# Tuning a nanobody against a HicA family toxin

The starting design is a nanobody that sits against a strand and neighbouring loops of its target, a bacterial addiction module toxin of the HicA family.

Target sequence: MPRLPVINHKKLEKVLKNLGFEEIRQKGSHAFFKRFSDGKTTVVPKHNGDLGKGLLRKILNEIDLSIGELEKRLRK

Starting nanobody: QVQLQESGGGLVQAGGSLRLSCAASGNTSSFSWVGWYRQAPGKEREFVAGINRNGILLYADSVKGRFTISRDNAKNTVYLQMNSLKPEDTAVYYCAVLGPRYPSTRSVDYYWGQGTQVTVSS

Structure prediction before any mutation:
Amino acid sequence: MPRLPVINHKKLEKVLKNLGFEEIRQKGSHAFFKRFSDGKTTVVPKHNGDLGKGLLRKILNEIDLSIGELEKRLRK
Amino acid sequence: QVQLQESGGGLVQAGGSLRLSCAASGNTSSFSWVGWYRQAPGKEREFVAGINRNGILLYADSVKGRFTISRDNAKNTVYLQMNSLKPEDTAVYYCAVLGPRYPSTRSVDYYWGQGTQVTVSS
Repeated sequence: MPRLPVINHKKLEKVLKNLGFEEIRQKGSHAFFKRFSDGKTTVVPKHNGDLGKGLLRKILNEIDLSIGELEKRLRK
Repeated sequence: QVQLQESGGGLVQAGGSLRLSCAASGNTSSFSWVGWYRQAPGKEREFVAGINRNGILLYADSVKGRFTISRDNAKNTVYLQMNSLKPEDTAVYYCAVLGPRYPSTRSVDYYWGQGTQVTVSS
């Protein structure tokens, strides 16, 4: 099985924005994103350090993004 | 708050072209995504096209190759060039924006225009 990359919130947010997400609000350290084309939402914590693997998996499932597609987007 | 005004709708024969405009006014500097949805009678509103501040483009599969979205930031206006129109493109077309919001107890994610009718006759 492909392994999750280890990334911080800045790298994930860049991927989300290129997939059509926009940060619609921030509550404390949590940024709320919504995709323009279908309204799907997800939440990204802006804490220092890398995202927890469980949280990253949850986010990828919420936005229907595969690990392989995430890795492809990170190379851009 | 943001106000959106669509224009350019009308009646056109199949195979023809129309250009829709969406002029935005109010506090628009913080919004990134802007674009178009449409709604035919008896159907749900569906995504058509979007463009963000950085020029990233999104299109629904049904309009790819026929429609082109563009943005004129100086005029705060977004355009939808619709070519090779088909009767199934008949709908009310809505301009929409998505972006950061002011703090509130309730989030409002999309801002919508009033809509402009596009009718494509066979």

Residues are numbered sequentially along each chain, without an antibody numbering scheme. Every structure and binding outcome here is a computer prediction, not a measurement.

The target's Phe36 is the hub, surrounded by the nanobody's Trp33, Phe47, Ala96, Leu98 and Tyr110. In CDR1, Ser32 hydrogen-bonds to target Glu22, while in CDR2, Ile56 rests on target Asn18. CDR3 covers target Ile24, and its Asp109 forms a salt bridge with target Lys34.

Each round makes substitutions in the incumbent, the best nanobody so far, and is judged against it.

## Round 1: serine 32 to isoleucine, serine 107 to threonine

Is this pair favourable or unfavourable for binding?

Prediction: Unfavourable.

Ser32 hydrogen-bonds to target Glu22, which isoleucine's side chain cannot do, while Ser107 in CDR3 only grazes target Ile24 and Arg25. The variant has no reliable pose, so the lost hydroxyl is only a suspect.

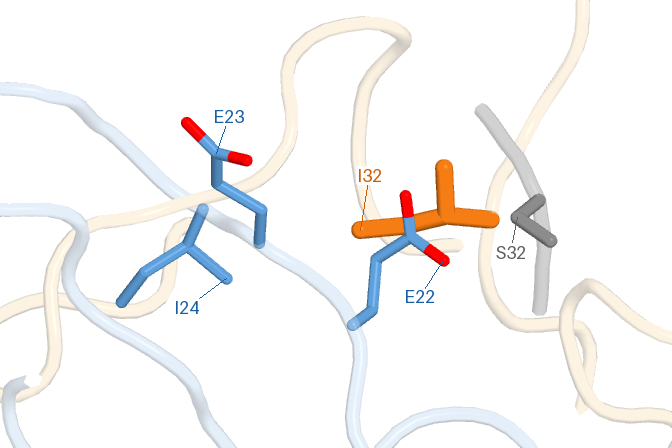
Serine 32 to isoleucine near target Glu22, Glu23 and Ile24, with the old side chain gray, the new one orange and target residues blue. Dashes in these pictures mark polar contacts in a single prediction; some don't hold up in repeat predictions, and the text doesn't count them.

## Round 2: valine 108 to glycine

Might this variant be expected to bind more poorly?

Prediction: No; it should bind better.

Val108 in CDR3 has no lasting contact, whereas the glycine backbone hydrogen-bonds to target Lys34. Glycine's flexibility may let the loop reach this partner. The variant becomes the incumbent.

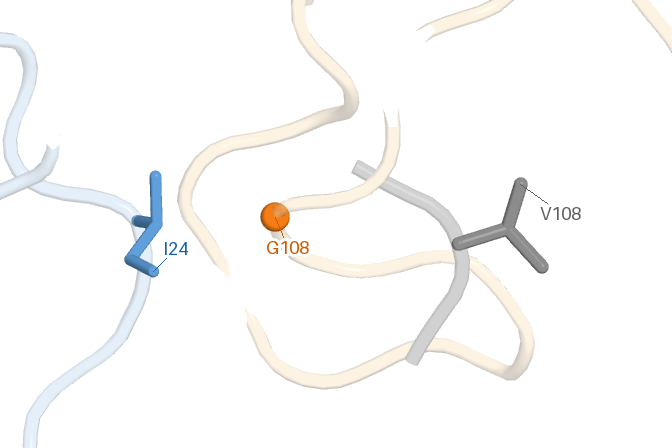
Valine 108 to glycine beside target Ile24.

## Round 3: serine 32 to isoleucine, valine 34 to alanine

Do these CDR1 substitutions leave binding intact?

Prediction: No, they impair it severely.

No dependable pose emerges. Ser32 again gives up the hydroxyl that bonds to target Glu22. The nanobody's Val34 only brushes target Phe36, so shrinking it may matter more to the nanobody's own packing, but the effects cannot be separated.

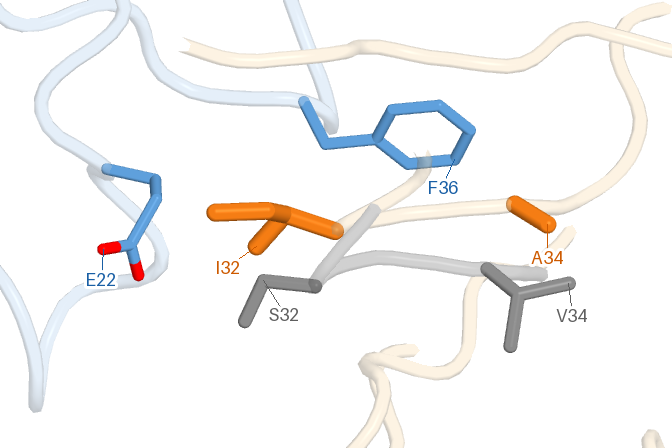
Serine 32 to isoleucine and valine 34 to alanine, with target Glu22 and Phe36.

## Round 4: serine 32 to isoleucine, tryptophan 33 to leucine

How would you characterise the binding outcome?

Prediction: Greatly impaired binding.

Trp33 spreads its rings across target Gly20, Glu22 and Phe36, a span leucine is probably too small to cover. With the Ser32 hydroxyl also gone, the model cannot place the nanobody with confidence.

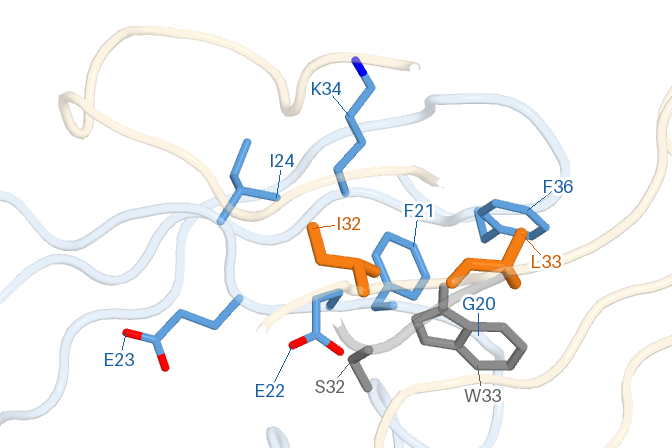
Tryptophan 33 to leucine and serine 32 to isoleucine, near target Gly20, Glu22 and Phe36.

## Round 5: tryptophan 33 to leucine, serine 107 to threonine

Keep or toss, as far as binding goes?

Prediction: Toss; binding worsens sharply.

In this incumbent, Ser107 hydrogen-bonds to the backbone of target Ile24. Threonine retains a hydroxyl but adds a methyl, while leucine removes the broad Trp33 surface. No trustworthy pose results, and either could contribute.

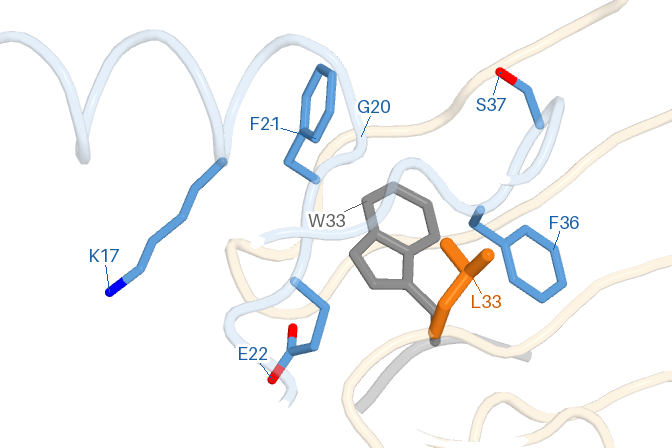
Tryptophan 33 to leucine near target Gly20, Glu22 and Phe36.

## Round 6: serine 32 to tyrosine, proline 100 to isoleucine, arginine 101 to methionine

Does this trio help or hinder binding?

Prediction: It hinders binding greatly.

In CDR3, Arg101 lies against target Glu23 and pairs backbones with target Arg25, while Pro100 skims target Ile24. The variant loses a positive charge near an acid, frees a rigid loop position and adds bulk beside target Glu22. Its pose is too uncertain to assign blame.

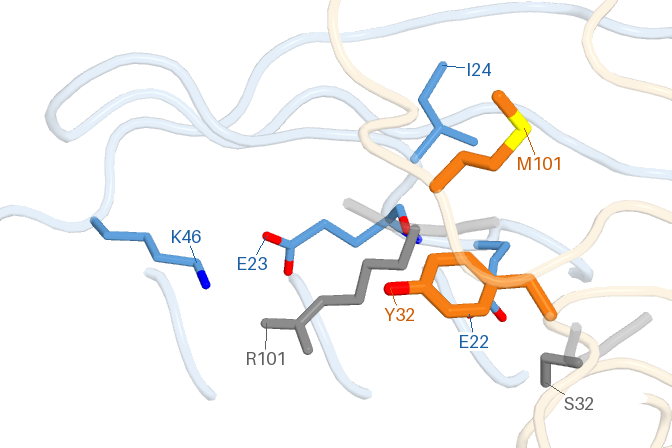
Arginine 101 to methionine and serine 32 to tyrosine, near target Glu22, Glu23 and Ile24.

## Round 7: aspartate 109 to proline

Would you expect poorer binding from this variant?

Prediction: Yes, poorer binding is expected.

Asp109 has no stable target contact in this incumbent, so contacts do not explain why the variant lacks a clear pose. Proline restricts the backbone and lacks an amide hydrogen, which may distort CDR3.

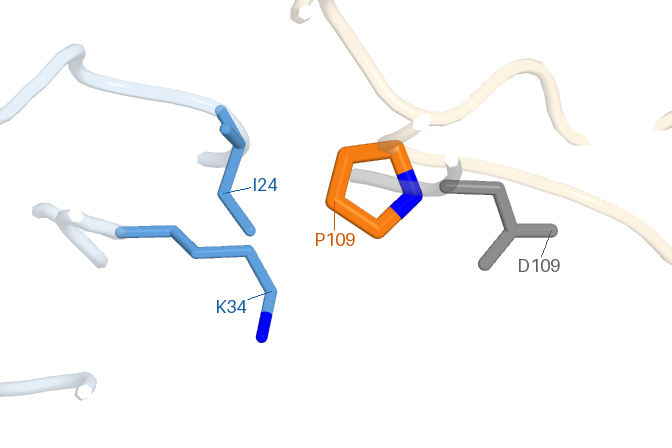
Aspartate 109 to proline near target Ile24 and Lys34.

## Round 8: isoleucine 56 to glycine, valine 97 to leucine, arginine 101 to tyrosine

Does binding survive these substitutions intact?

Prediction: No, it is badly impaired.

Glycine removes the side chain resting on target Asn18, tyrosine removes the charge beside target Glu23, and leucine enlarges a CDR3 residue that hardly reaches target Phe36. Without a reliable pose, none can be singled out.

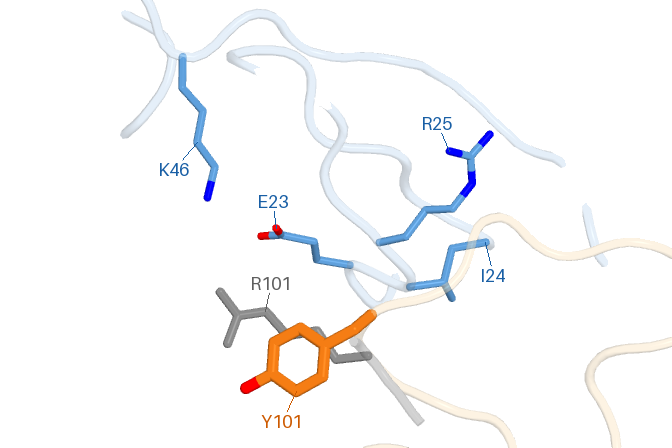
Arginine 101 to tyrosine near target Glu23, Ile24 and Arg25.

## Round 9: isoleucine 56 to valine

What happens to binding?

Prediction: It is about unchanged.

Valine packs against target Asn18 as isoleucine does, suggesting that the extra carbon is dispensable here. The nanobody's Arg101 also picks up contact with target Ile24, without evident benefit. The incumbent stays.

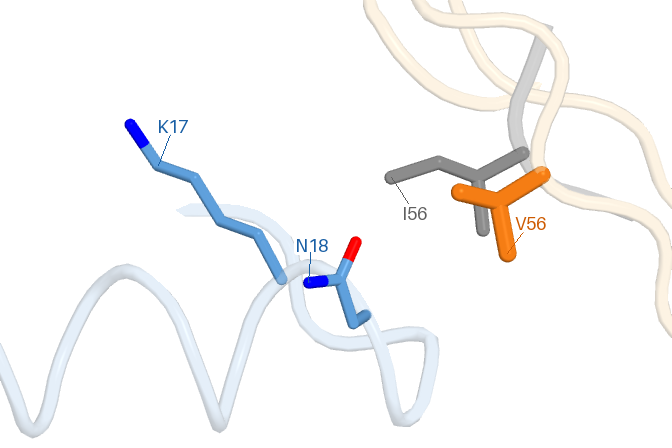
Isoleucine 56 to valine beside target Lys17 and Asn18.

## Round 10: tryptophan 33 to leucine

For binding, is this one to keep or toss?

Prediction: Toss; binding is much worse.

On its own, this substitution leaves no convincing pose, so it could account for rounds 4 and 5. Hydrophobicity alone seems insufficient: covering target Gly20, Glu22 and Phe36 probably takes tryptophan's broad, flat rings.

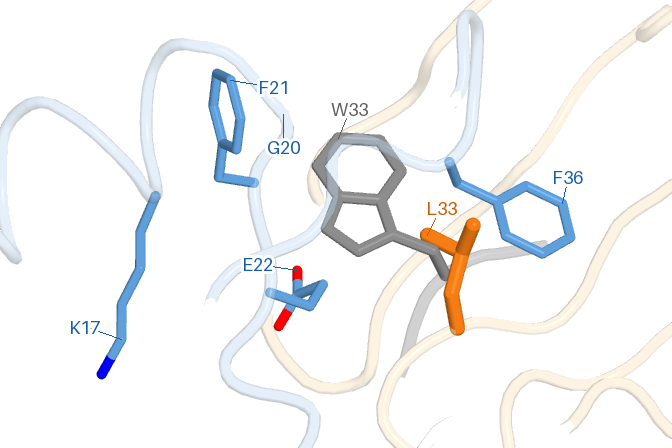
Tryptophan 33 to leucine facing target Gly20, Glu22 and Phe36.

## Round 11: valine 34 to methionine, glycine 108 to valine, tyrosine 110 to leucine

Is this combination favourable or unfavourable for binding?

Prediction: Favourable.

The pose shifts. The restored Val108 trades glycine's bond to target Lys34 for packing and a backbone-to-backbone hydrogen bond with target Ile24. Leu110 stays on target Phe36 but gives up tyrosine's packing on Lys34 and bonds to the backbone of target Arg35, Phe36 and Gly39. Met34 makes no lasting contact.

The nanobody's Asn52 replaces Ser32 in bonding to target Glu22, Leu58 settles on target Arg35 and Ser37, and Trp33 leaves target Gly20. The credit belongs to the set, and all three substitutions enter the incumbent.

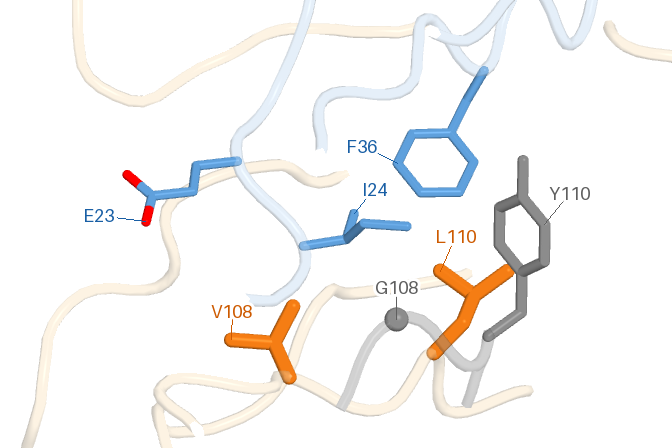
Tyrosine 110 to leucine and glycine 108 to valine, with target Glu23, Ile24 and Phe36.

## Round 12: arginine 53 to serine, isoleucine 56 to leucine

Might this CDR2 variant bind more poorly?

Prediction: No; it should bind better.

Arg53 has no steady partner, but serine hydrogen-bonds to target Lys17, at the end of a helix. The nanobody's Asn54 now packs on that lysine, and Asn52 bonds to its backbone, handing target Glu22 back to Ser32. Leu56 only brushes target Asn18 and its neighbours, while Phe47 and Leu58 lose packing on target Phe36 and Arg35, respectively.

Removing a positive charge near a lysine plausibly helps, though neither substitution is tested alone. Both are carried forward.

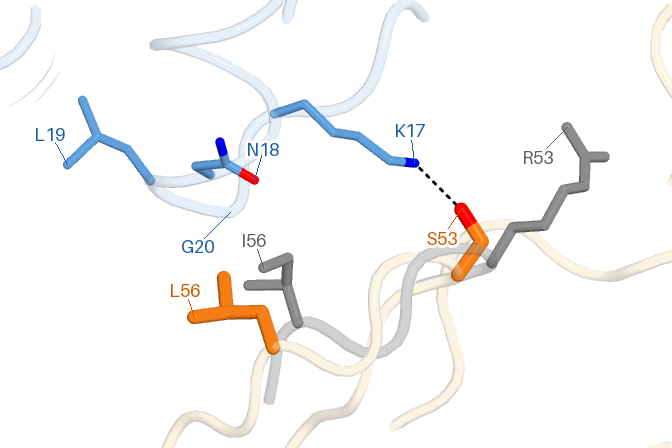
Isoleucine 56 to leucine and arginine 53 to serine, beside target Lys17, Asn18, Leu19 and Gly20.

## Round 13: leucine 58 to asparagine, valine 108 to glutamine

Do these polar replacements leave binding intact?

Prediction: No, they impair it heavily.

The nanobody adopts a different pose. Where Leu58 skims target Leu19, Gly20 and Ser37, asparagine hydrogen-bonds to target Glu22. Gln108, however, loses valine's packing and backbone bond with target Ile24. The new bond apparently cannot compensate for the rearrangement.

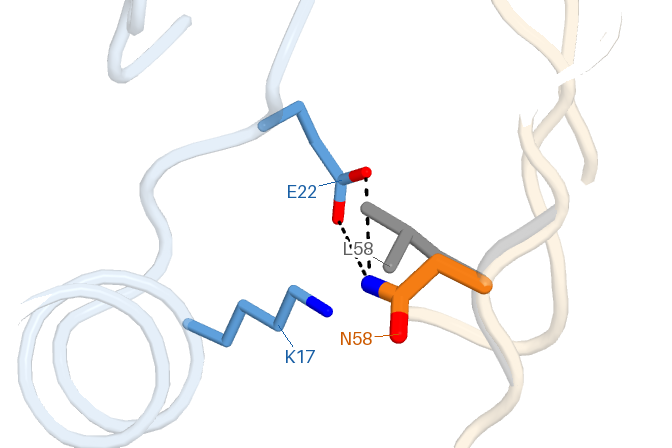
Leucine 58 to asparagine near target Lys17 and Glu22.

## Round 14: valine 108 to glycine

How does binding fare with this substitution in the present incumbent?

Prediction: It is greatly impaired.

Val108 now grips target Ile24, which glycine scarcely reaches. The nanobody also loses Thr105's backbone bond with target Gln26, Arg106's salt bridge with target Glu23 and Trp33's packing on target Glu22, gaining only Arg101 packing on Glu23.

Compare round 2, where the same substitution is predicted to help. There valine is idle; here it appears to anchor the loop.

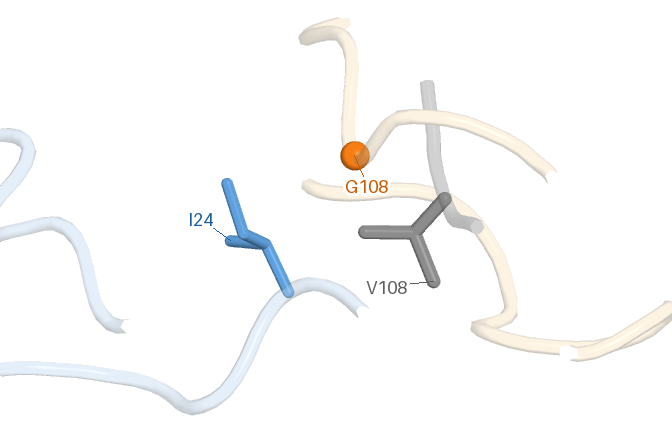
Valine 108 to glycine next to target Ile24.

## Round 15: threonine 105 to isoleucine, leucine 110 to phenylalanine

Keep or toss this CDR3 pair, judging by binding?

Prediction: Toss; binding worsens greatly.

Phe110 still packs on target Phe36, but Ile105 loses threonine's backbone bond with target Gln26. Ser32 and Trp33 let go of target Glu22, which Asn52 takes up, and Arg101 swaps its bond to target Glu23's backbone for a salt bridge and packing. Either larger side chain might unsettle the loop.

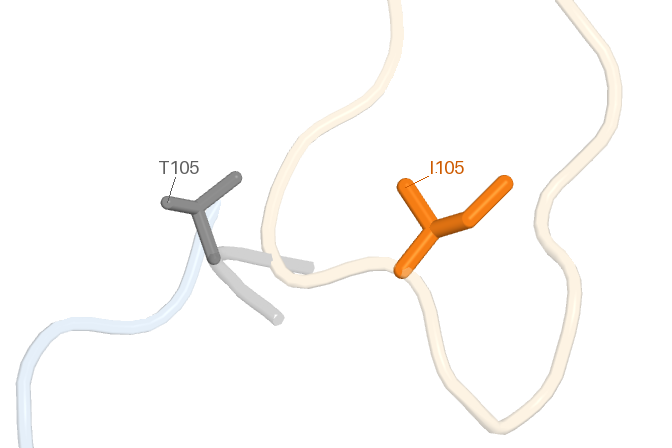
Threonine 105 to isoleucine, with no target residue close enough to draw.

## Round 16: aspartate 109 to proline

Is proline favourable or unfavourable for binding in this setting?

Prediction: Strongly unfavourable.

Asp109 still lacks a steady partner, and the variant again has no reliable pose. Position 109 lies between Val108 and Leu110, which hold target Ile24 and Phe36, so a backbone constraint could disturb both.

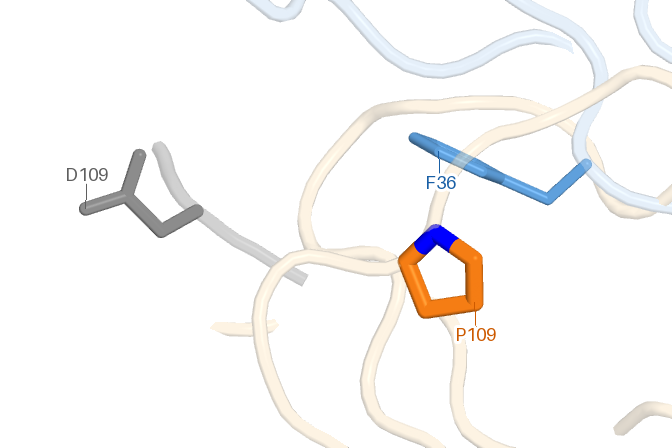
Aspartate 109 to proline near target Phe36.

## Round 17: serine 32 to glycine, asparagine 52 to tyrosine, serine 107 to tyrosine

Should we expect this variant to bind more poorly?

Prediction: Yes, far more poorly.

Ser32 bonds to target Glu22, Asn52 to the backbone of target Lys17, and Ser107 lies against target Arg25. Glycine removes a hydroxyl and the tyrosines may crowd their sites, but no credible pose is available to check this.

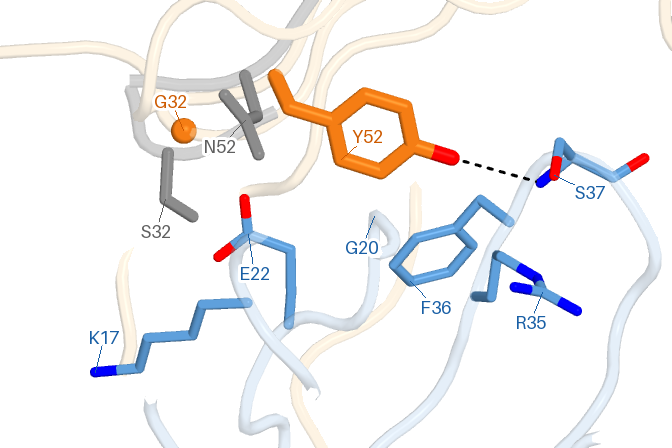
Asparagine 52 to tyrosine and serine 32 to glycine, near target Lys17, Gly20 and Glu22.

## Round 18: serine 32 to isoleucine, serine 107 to threonine

Does this pair leave the present incumbent's binding intact?

Prediction: No, it impairs binding.

Ile32 packs on target Glu22 in place of serine's hydrogen bond, and the nanobody's Asn52 abandons target Lys17's backbone to bond with Glu22. Thr107 loosens serine's contact with target Arg25. The acid seems to need a polar partner, supplied at another contact's expense.

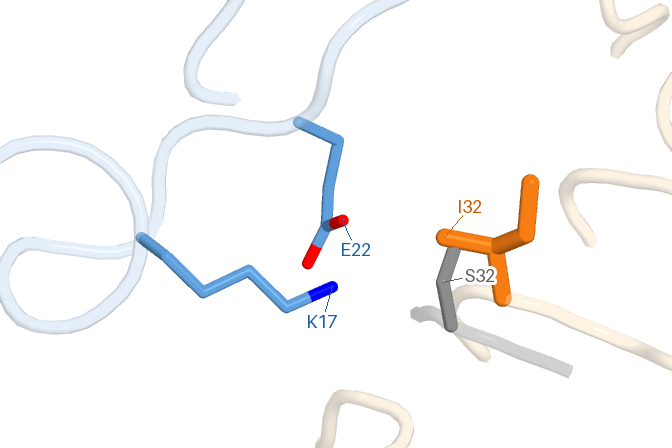
Serine 32 to isoleucine with target Lys17 and Glu22.

## Round 19: leucine 56 to valine, serine 107 to threonine

How would you describe the effect on binding?

Prediction: Impaired binding.

Val56 packs on target Asn18 and Gly20, which leucine only brushes, and Thr107 stays on target Arg25. The nanobody's Phe47 and Leu58 gain packing too, but hydrogen bonds from Ser32 to target Glu22 and Thr105 to target Gln26 disappear. Those bonds may matter more than the added packing.

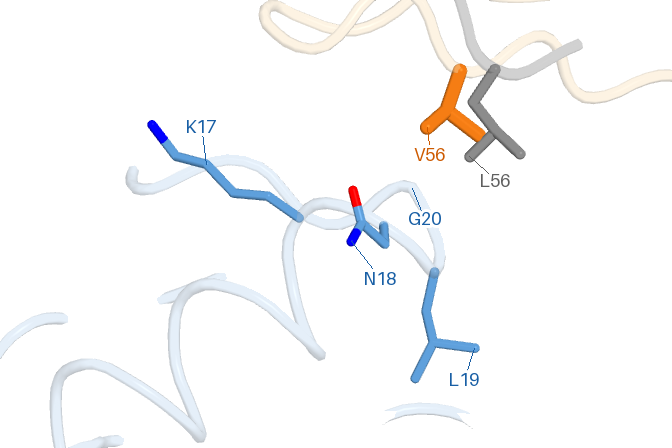
Leucine 56 to valine beside target Lys17, Asn18, Leu19 and Gly20.

## The resulting design

The best design is the incumbent from round 12: QVQLQESGGGLVQAGGSLRLSCAASGNTSSFSWMGWYRQAPGKEREFVAGINSNGLLLYADSVKGRFTISRDNAKNTVYLQMNSLKPEDTAVYYCAVLGPRYPSTRSVDLYWGQGTQVTVSS

It differs from the start by valine 34 to methionine, arginine 53 to serine, isoleucine 56 to leucine and tyrosine 110 to leucine. It is predicted to bind far better, with a confidently modelled interface.

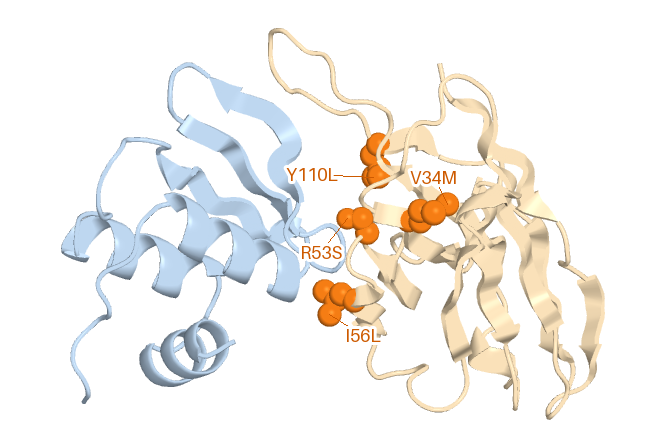
The final complex, with the target pale blue, the nanobody pale orange and side chains that differ from the start as orange spheres.

## What this target wants

The predictions favour a hydrophobic surround for target Phe36, supplied by Trp33, Leu98 and Leu110, with framework Tyr37 bonding to its backbone and Phe47 resting on target Ser37. Position 33 appears to need a broad aromatic side chain.

Along the target's strand, they favour CDR3 backbone pairing: Thr105 with target Gln26, and Val108 with target Ile24, where valine also packs. The nanobody's Arg101 and Arg106 engage target Glu23, although Arg106 also lies near the like-charged target Lys46.

Small polar side chains seem to suit the remaining sites: Ser32 for target Glu22, and Asn52, Ser53 and Asn54 around target Lys17. Evidence for these comes only from combined substitutions.

The predictions argue against leucine at 33, proline at 109, and glycine at 108 once valine there holds target Ile24. Every variant that replaces Ser32, Arg101 or Ser107 is also predicted to bind worse, though always alongside other changes.